The target was a PadR family transcriptional regulator from Prauserella: MEISQLLKGVLDLAVLAVLSEEDGYGYDVLRRLRQAGLDEVGDASVYGTLRRLYKAGLLASYVVASEEGPHRKYYSVNEQGRARLAESAKTWQTFATTMNSLLGDAR

The starting nanobody, numbered sequentially along its chain, was: DVQLQESGGGLVQAGGSLRLSCAASGSTLSSLPAGWWRQAPGKEREFVARIYDRDNTKLADSVKGRFTISIDSAENTLALQMNRLKPEDTAVYYCFALKNEAYWGQGTQVTVSS

The two are predicted to dock like this:
């Protein structure tokens, strides 16, 4: 089973977690996910997740203009998104504890 | 609409300190994500600091340990205390607040000379 298959269930949580640390634009979020060890996450998945979370009302967006560079669309986790992240993190913790018990710490 | 005005910029020697202030009107800053960005000559605008509330702040790695962000609720102002300034901190500093959309100040120049 590829790690990308595991990610399908938790990519929203991972993107929210990254953005809760610091606002970011799409490529920046992709880079930070990969630096955290999620090497197989693809561009389309990240951008699709950002769009989905924004349309769900969990993210705000804003343009940062630069005189000498591209204008970049940044995403920020709003109050609803922070609440979703906190709730989802608790759900993840319960799920991870259950799975670790079933797997016996991979022993 | 939120209106933001920065003050406190200026020229300072390396190793010195400055305190930037941002007065807000049209909304209460303590109820909004607010922060500071900066843009140096020839560079993209970059994040400096963000505050959600007194106990929830974020600072860029390049300024951690040197800068402190705070809100004065009574004055409805956002502050950035900048210590141990370096020439690399030279930039226009922008206040921002996020209420349904981003609101930006006009910017204040900080120049750090060696």

Every structure and outcome you will meet here was computed, and none was measured.

## Step 1: Positions 50, 52 and 98

We began with tyrosine in place of the binder's Arg50 and glutamate in place of both Tyr52 and Leu98. On the target, Arg50 formed a salt bridge with Asp23, Tyr52 lay against Arg82, and Leu98 covered Ala60 and Tyr62. The variant ranked worse. It had no reliable pose, perhaps because it gave up a charge pair and put an acid on a nonpolar patch.

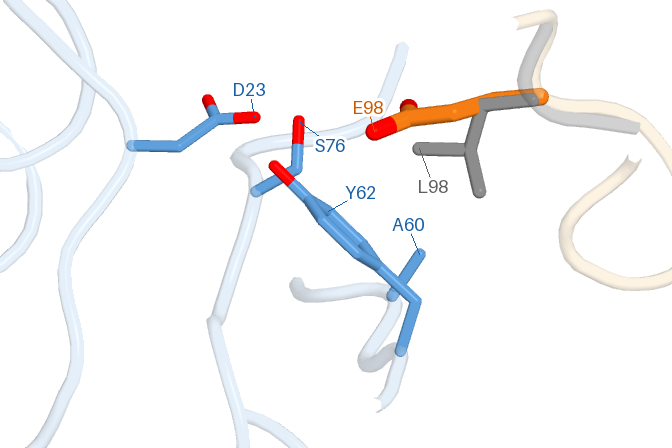
Glutamate (orange) in place of Leu98 (gray), overlaid on the earlier pose, with target Ala60 and Tyr62 (blue). Throughout, dashed lines are the polar contacts of just the one model drawn; the description keeps to bonds found in a majority of the models.

## Step 2: Two arginines

Next came arginine in place of both Tyr52, which rested on target Arg82, and Lys58, which grazed target Ser20 and Glu21. Predicted binding improved, and both were kept. Arg52 took over Arg50's salt bridge to target Asp23 and hydrogen-bonded to target Ser76, while Arg58 paired with target Glu22. Matching this acidic loop apparently outweighed placing Arg52 near the target's positive Arg82.

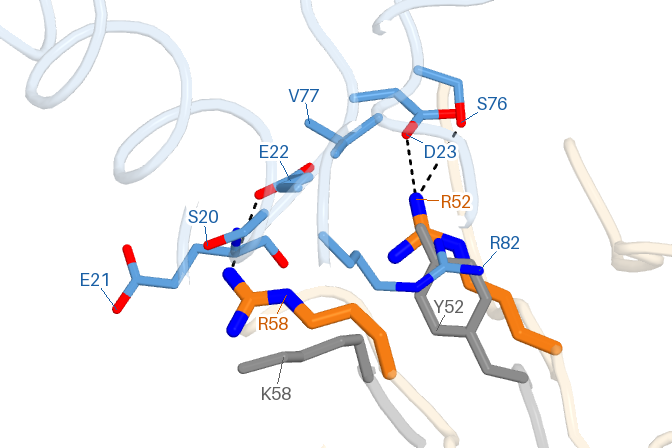
Arginine in place of Tyr52 and Lys58, with target Glu22, Asp23, Ser76 and Arg82.

## Step 3: Positions 52 and 53

Threonine went in place of Arg52, the partner of target Asp23 and Ser76, and tyrosine in place of Asp53, which had no stable contact. The modelled interface deteriorated. Tyr53 reached target Glu79 and Arg50 regained target Asp23, but these gains seemingly could not offset an idle Thr52.

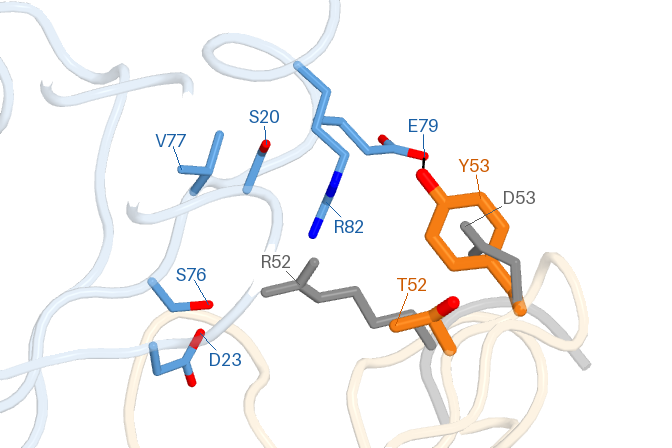
Threonine in place of Arg52 and tyrosine in place of Asp53, with target Asp23 and Glu79.

## Step 4: Three leucines

Now consider leucine in place of Arg50, Arg52 and Ala102. On the target, the first brushed Ser20 and Glu21, the second held Asp23 and Ser76, and the third touched Tyr62. Predicted binding fell sharply. No dependable pose emerged, plausibly because two positive charges facing the acidic loop were gone.

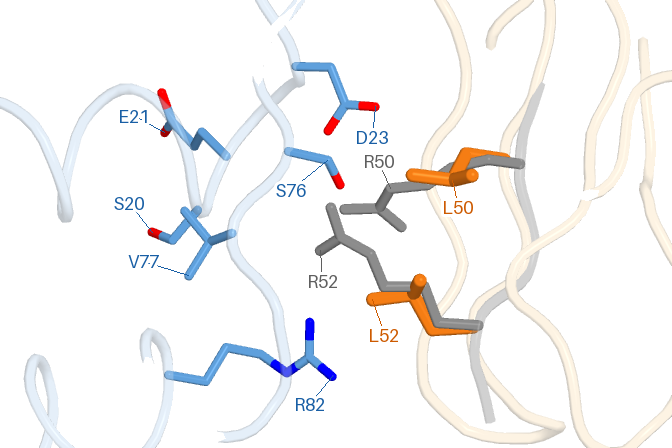
Leucine in place of Arg50 and Arg52, overlaid on the earlier pose near target Glu21 and Asp23.

## Step 5: Positions 50 and 98

Leucine in place of Arg50, which skimmed target Ser20 and Glu21, came with tyrosine in place of Leu98, which sat against target Tyr62. This pair ranked far worse. The binder could not be placed reliably, so lost charge and added bulk remained only suspects.

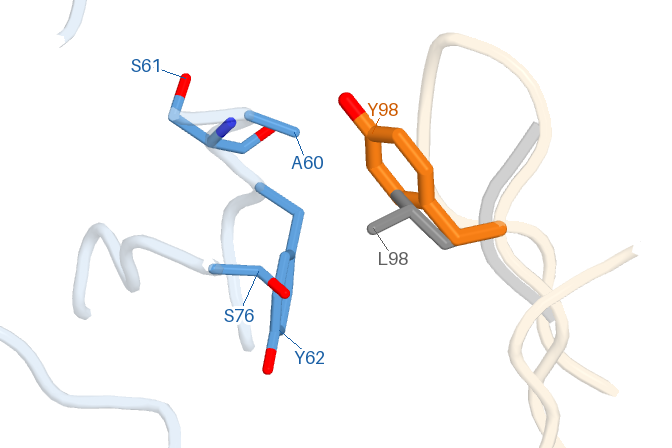
Tyrosine in place of Leu98, overlaid on the earlier pose near target Ala60 and Tyr62.

## Step 6: Positions 58 and 98

Here we had valine in place of Arg58, which engaged target Glu21 and Glu22, and asparagine in place of Leu98, beside target Tyr62. Together they were expected to reduce affinity greatly. The pose was uncertain, but valine cannot form a salt bridge, and asparagine probably suited the aromatic ring poorly.

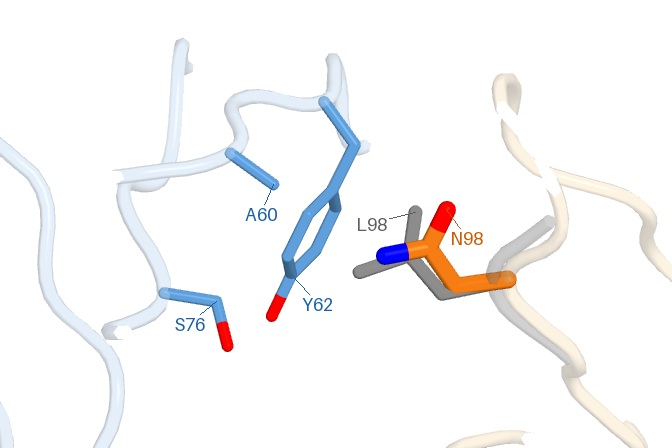
Asparagine in place of Leu98, overlaid on the earlier pose near target Ala60 and Tyr62.

## Step 7: Positions 50, 98 and 102

Lysine went in place of Arg50, at the fringe of target Ser20 and Glu21, with phenylalanine in place of Leu98 and methionine in place of Ala102, both against target Tyr62. The result ranked far worse. With no convincing pose despite preserved charge and hydrophobicity, side-chain shape may have mattered.

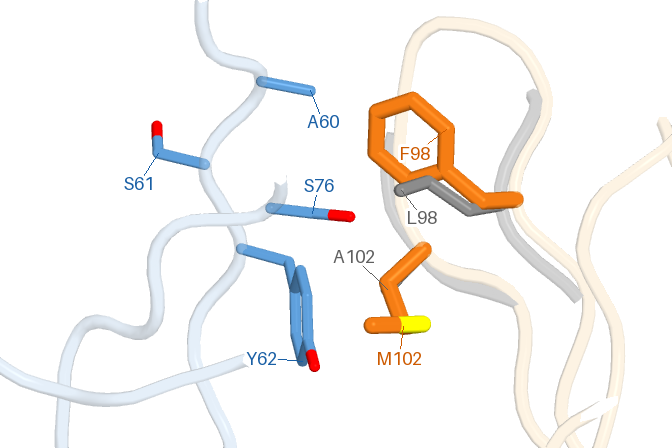
Phenylalanine in place of Leu98 and methionine in place of Ala102, overlaid on the earlier pose near target Tyr62.

## Step 8: Three methionines

What about methionine in place of Arg52, Leu98 and Ala102? The arginine held target Asp23 and Ser76, and the others touched target Tyr62. Predicted binding was greatly reduced. No trustworthy pose was found; flexible nonpolar chains presumably could not replace the original polar contacts and fit.

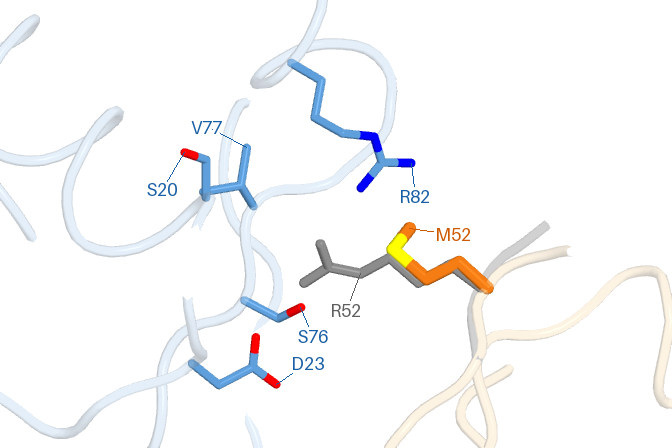
Methionine in place of Arg52, overlaid on the earlier pose near target Asp23 and Ser76.

## Step 9: Positions 33 and 56

Still on the design from step 2, glutamine went in place of Pro33 and arginine in place of Asn56. Neither old residue had a lasting target contact. The modelled interface improved, making this the best design so far. Gln33 hydrogen-bonded to target Asp23 and Ser76, Arg52 lost its salt bridge, and Arg56 found no stable partner. The new bonds offered a likely explanation, though neither substitution was tried alone.

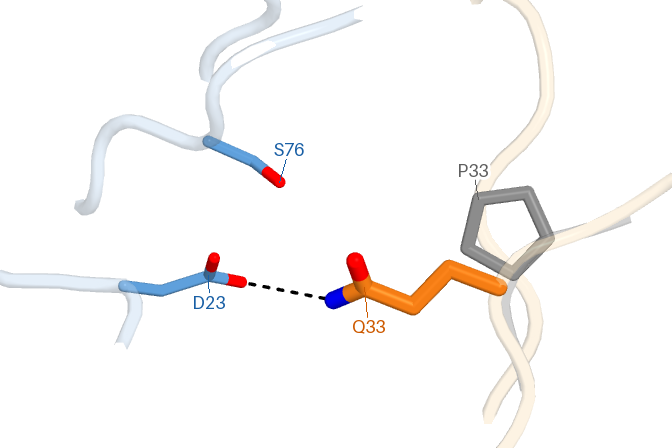
Glutamine in place of Pro33, with target Asp23 and Ser76.

## Step 10: Positions 52, 54 and 55

Tyrosine went in place of Arg52, by then against target Arg82, with aspartate in place of Arg54 and glycine in place of Asp55, neither engaged with the target. Predicted binding was reduced. Tyr52 only grazed the acidic loop, and Asp54 target Arg82. Binder Arg50 and Asp53 gained salt bridges, but Gln33 lost its bond to target Asp23, possibly a greater cost.

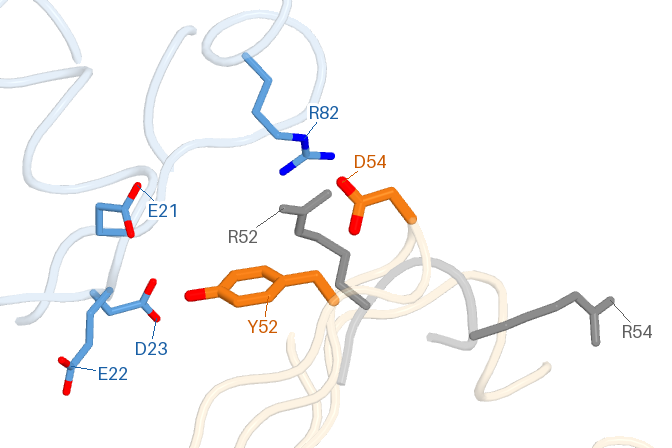
Tyrosine in place of Arg52 and aspartate in place of Arg54, with target Asp23 and Arg82.

## Step 11: Three reversions

We then had proline in place of Gln33, tyrosine in place of Arg52 and lysine in place of Arg58. On the target, Gln33 had held Asp23 and Ser76, Arg52 had touched Arg82, and Arg58 had gripped Glu21 and Glu22. The modelled interface deteriorated badly. Yet Tyr52 and Arg50 bonded to target Asp23, and Lys58 paired with target Glu22. Losing Gln33's bonds may have contributed, but the contacts did not explain so large a drop.

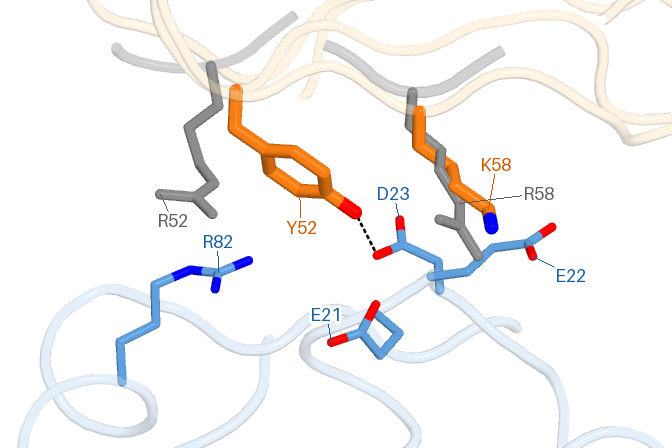
Lysine in place of Arg58 and tyrosine in place of Arg52, with target Glu22 and Asp23.

## Step 12: Positions 33, 52 and 58

This time methionine went in place of Gln33, the partner of target Asp23 and Ser76, again with tyrosine in place of Arg52 and lysine in place of Arg58, which met target Arg82 and Glu22 respectively. The variant ranked far worse. Its pose was unresolved, perhaps partly because methionine could not reproduce glutamine's hydrogen bonds.

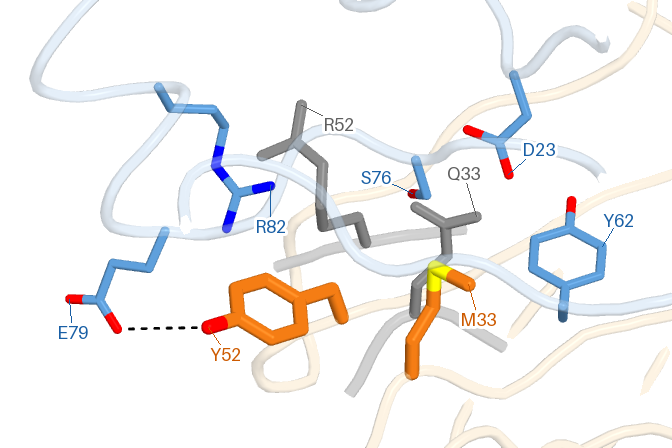
Methionine in place of Gln33 and tyrosine in place of Arg52, with target Asp23, Ser76 and Arg82.

## Step 13: Positions 28, 54 and 57

Take serine in place of Thr28, aspartate in place of Arg54 and isoleucine in place of Thr57, all at sites without stable target contact. These were expected to enhance affinity, and all were carried forward. Asp54 and its neighbour Asp53 formed salt bridges with target Arg82, while Arg52 bonded to the backbone of target Ser20. Ser28 and Ile57 stayed unengaged. Charge reversal plausibly helped, although it had not sufficed in step 10.

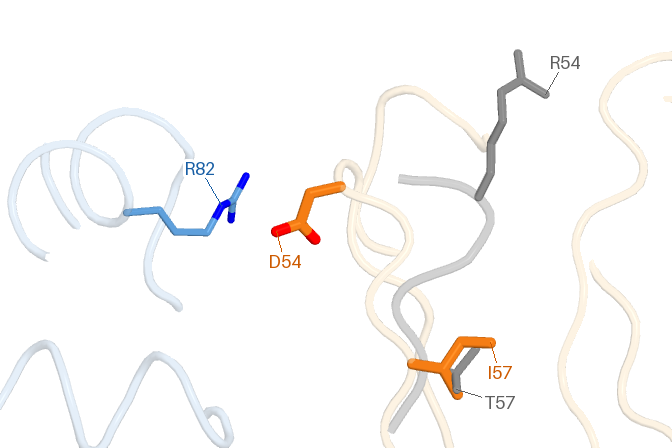
Aspartate in place of Arg54 and isoleucine in place of Thr57, with target Arg82 and the old binder overlaid on the new pose.

## Step 14: Positions 33, 50 and 53

Asparagine went in place of both Gln33 and Arg50, and tyrosine in place of Asp53. On the target, Gln33 held Asp23 and Ser76, Arg50 brushed Ser20 and Glu21, and Asp53 paired with Arg82 near Glu79. Predicted binding declined. Asn33 scarcely reached target Ser76, and Asn50 had no partner. Tyr53 hydrogen-bonded to target Arg82, but both salt bridges there vanished, probably a poor trade.

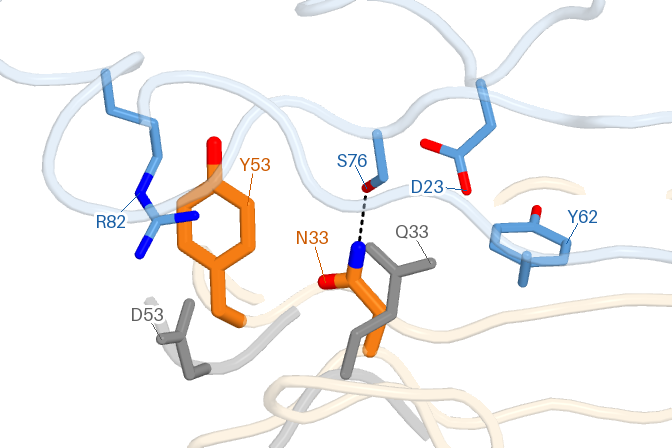
Asparagine in place of Gln33 and tyrosine in place of Asp53, with target Asp23, Ser76 and Arg82.

## Step 15: Positions 31 and 52

Threonine in place of the unengaged Ser31 accompanied tyrosine in place of Arg52, which bonded to the backbone of target Ser20. This ranked worse than the best design so far. Thr31 found no partner, and Tyr52 made only glancing contacts. Arg50 gained target Asp23, Tyr62 and Ser76, apparently too little to repay the lost backbone bond and Gln33's release of Asp23.

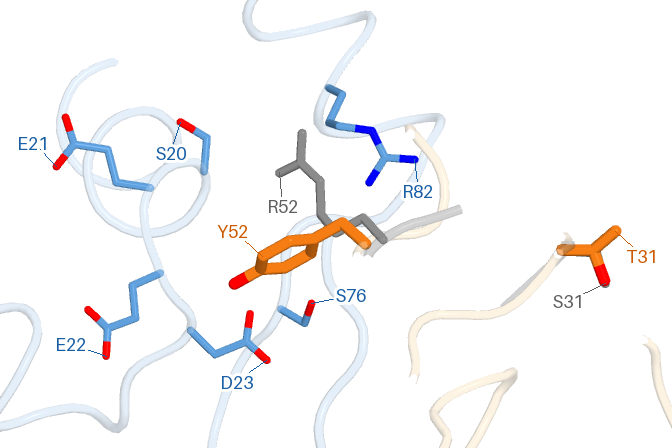
Tyrosine in place of Arg52 and threonine in place of Ser31, with target Ser20, Asp23 and Ser76.

## Step 16: Positions 52 and 58

Leucine went in place of Arg52, bonded to target Ser20, and phenylalanine in place of Arg58, paired with target Glu22. Expected affinity dropped steeply. Leu52 lost steady contact and Phe58 leaned on target Glu21. Despite new contacts elsewhere, the acidic loop seemed to need polar partners.

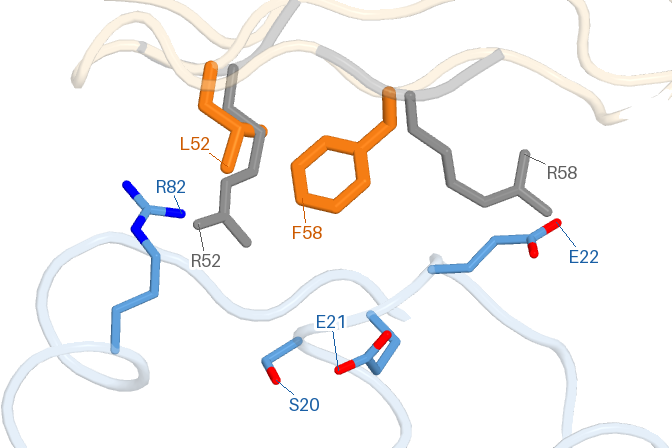
Phenylalanine in place of Arg58 and leucine in place of Arg52, with target Ser20, Glu21 and Glu22.

## Step 17: Positions 58 and 96

Next were threonine in place of Arg58, the partner of target Glu22, and leucine in place of Phe96, which lay against target Tyr62. The modelled interface deteriorated. Leu96 kept that packing, whereas Thr58 merely brushed target Glu21, so the missing salt bridge was the likelier cause.

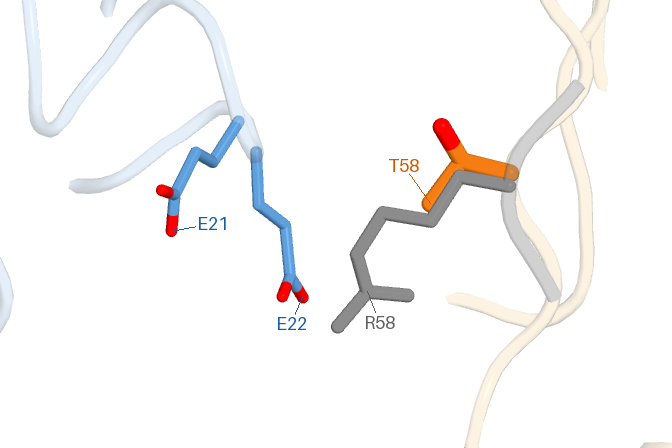
Threonine in place of Arg58, with target Glu21 and Glu22.

## Step 18: Positions 33 and 98

Tyrosine went in place of Gln33, which bridged target Asp23 and Ser76, and methionine in place of Leu98, on target Tyr62. Predicted binding was reduced. Met98 covered target Ala60 and Tyr62, and Tyr33 held target Asp23. The cost may have come from losing position 33's bond to target Ser76 and Arg52's to target Ser20.

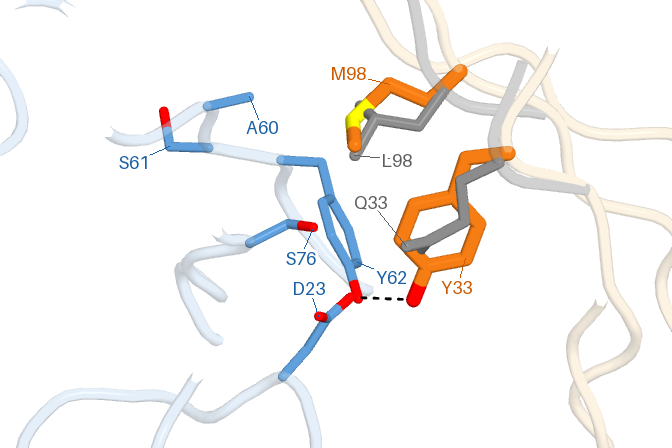
Methionine in place of Leu98 and tyrosine in place of Gln33, with target Asp23, Ala60, Tyr62 and Ser76.

## Step 19: Positions 52, 58 and 96

Now take tyrosine in place of both Arg52 and Phe96, with serine in place of Arg58. Those residues had contacted target Ser20, Tyr62 and Glu22, respectively. The combination ranked better and was kept. Tyr52 hydrogen-bonded to the backbone and side chain of target Asp23, Ser58 bonded to target Glu22, and Arg50 formed salt bridges with both acids. Tyr96 had no stable contact. Tyr52 had returned in several losing variants, so its surroundings probably mattered; perhaps the small serine let Arg50 reach Glu22.

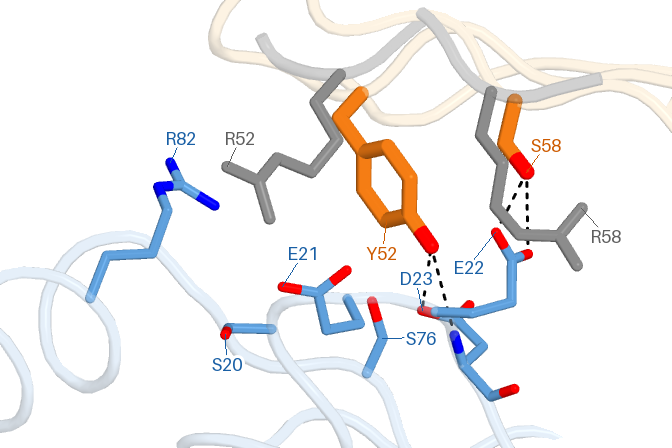
Tyrosine in place of Arg52 and serine in place of Arg58, with target Glu22 and Asp23.

## What the predictions favored

That gave us the best design overall, which ranked far better than the start and had a confidently predicted interface: DVQLQESGGGLVQAGGSLRLSCAASGSSLSSLQAGWWRQAPGKEREFVARIYDDDRISLADSVKGRFTISIDSAENTLALQMNRLKPEDTAVYYCYALKNEAYWGQGTQVTVSS

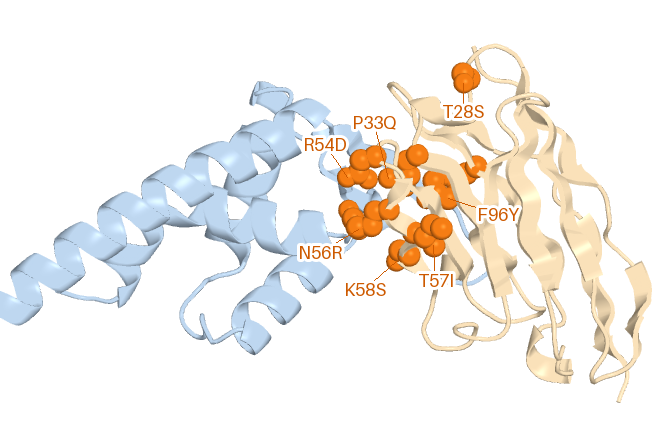
The final complex, with the target pale blue, the binder pale orange and side chains that differ from the start as orange spheres.

So what did this target want? Around its acidic Glu22 and Asp23, the predictions favored positive charge and hydrogen-bond donors: binder Arg50, Tyr52 and Ser58 as a set, with Gln33 also reaching target Ser76. Binder Arg56 bonded to the backbone of target Ser20 and Glu21. Opposite target Arg82 they favored acids, supplied by Asp53 and Asp54.

Nonpolar packing came from binder Leu98 and Ala102 on target Tyr62, and from Trp37 and Trp104 on target Val64. Binder Glu44 paired with target Arg72, and Arg45 bonded to target Ala65 and Ser66. Those last four binder residues, all in the framework, were never varied.

The predictions disfavored every variant that replaced Arg50 or Leu98, enlarged Ala102, exchanged Gln33, or put a purely nonpolar side chain at 52 or 58. Since substitutions always came in groups, take these as warnings about combinations, with each residue's own share still uncertain.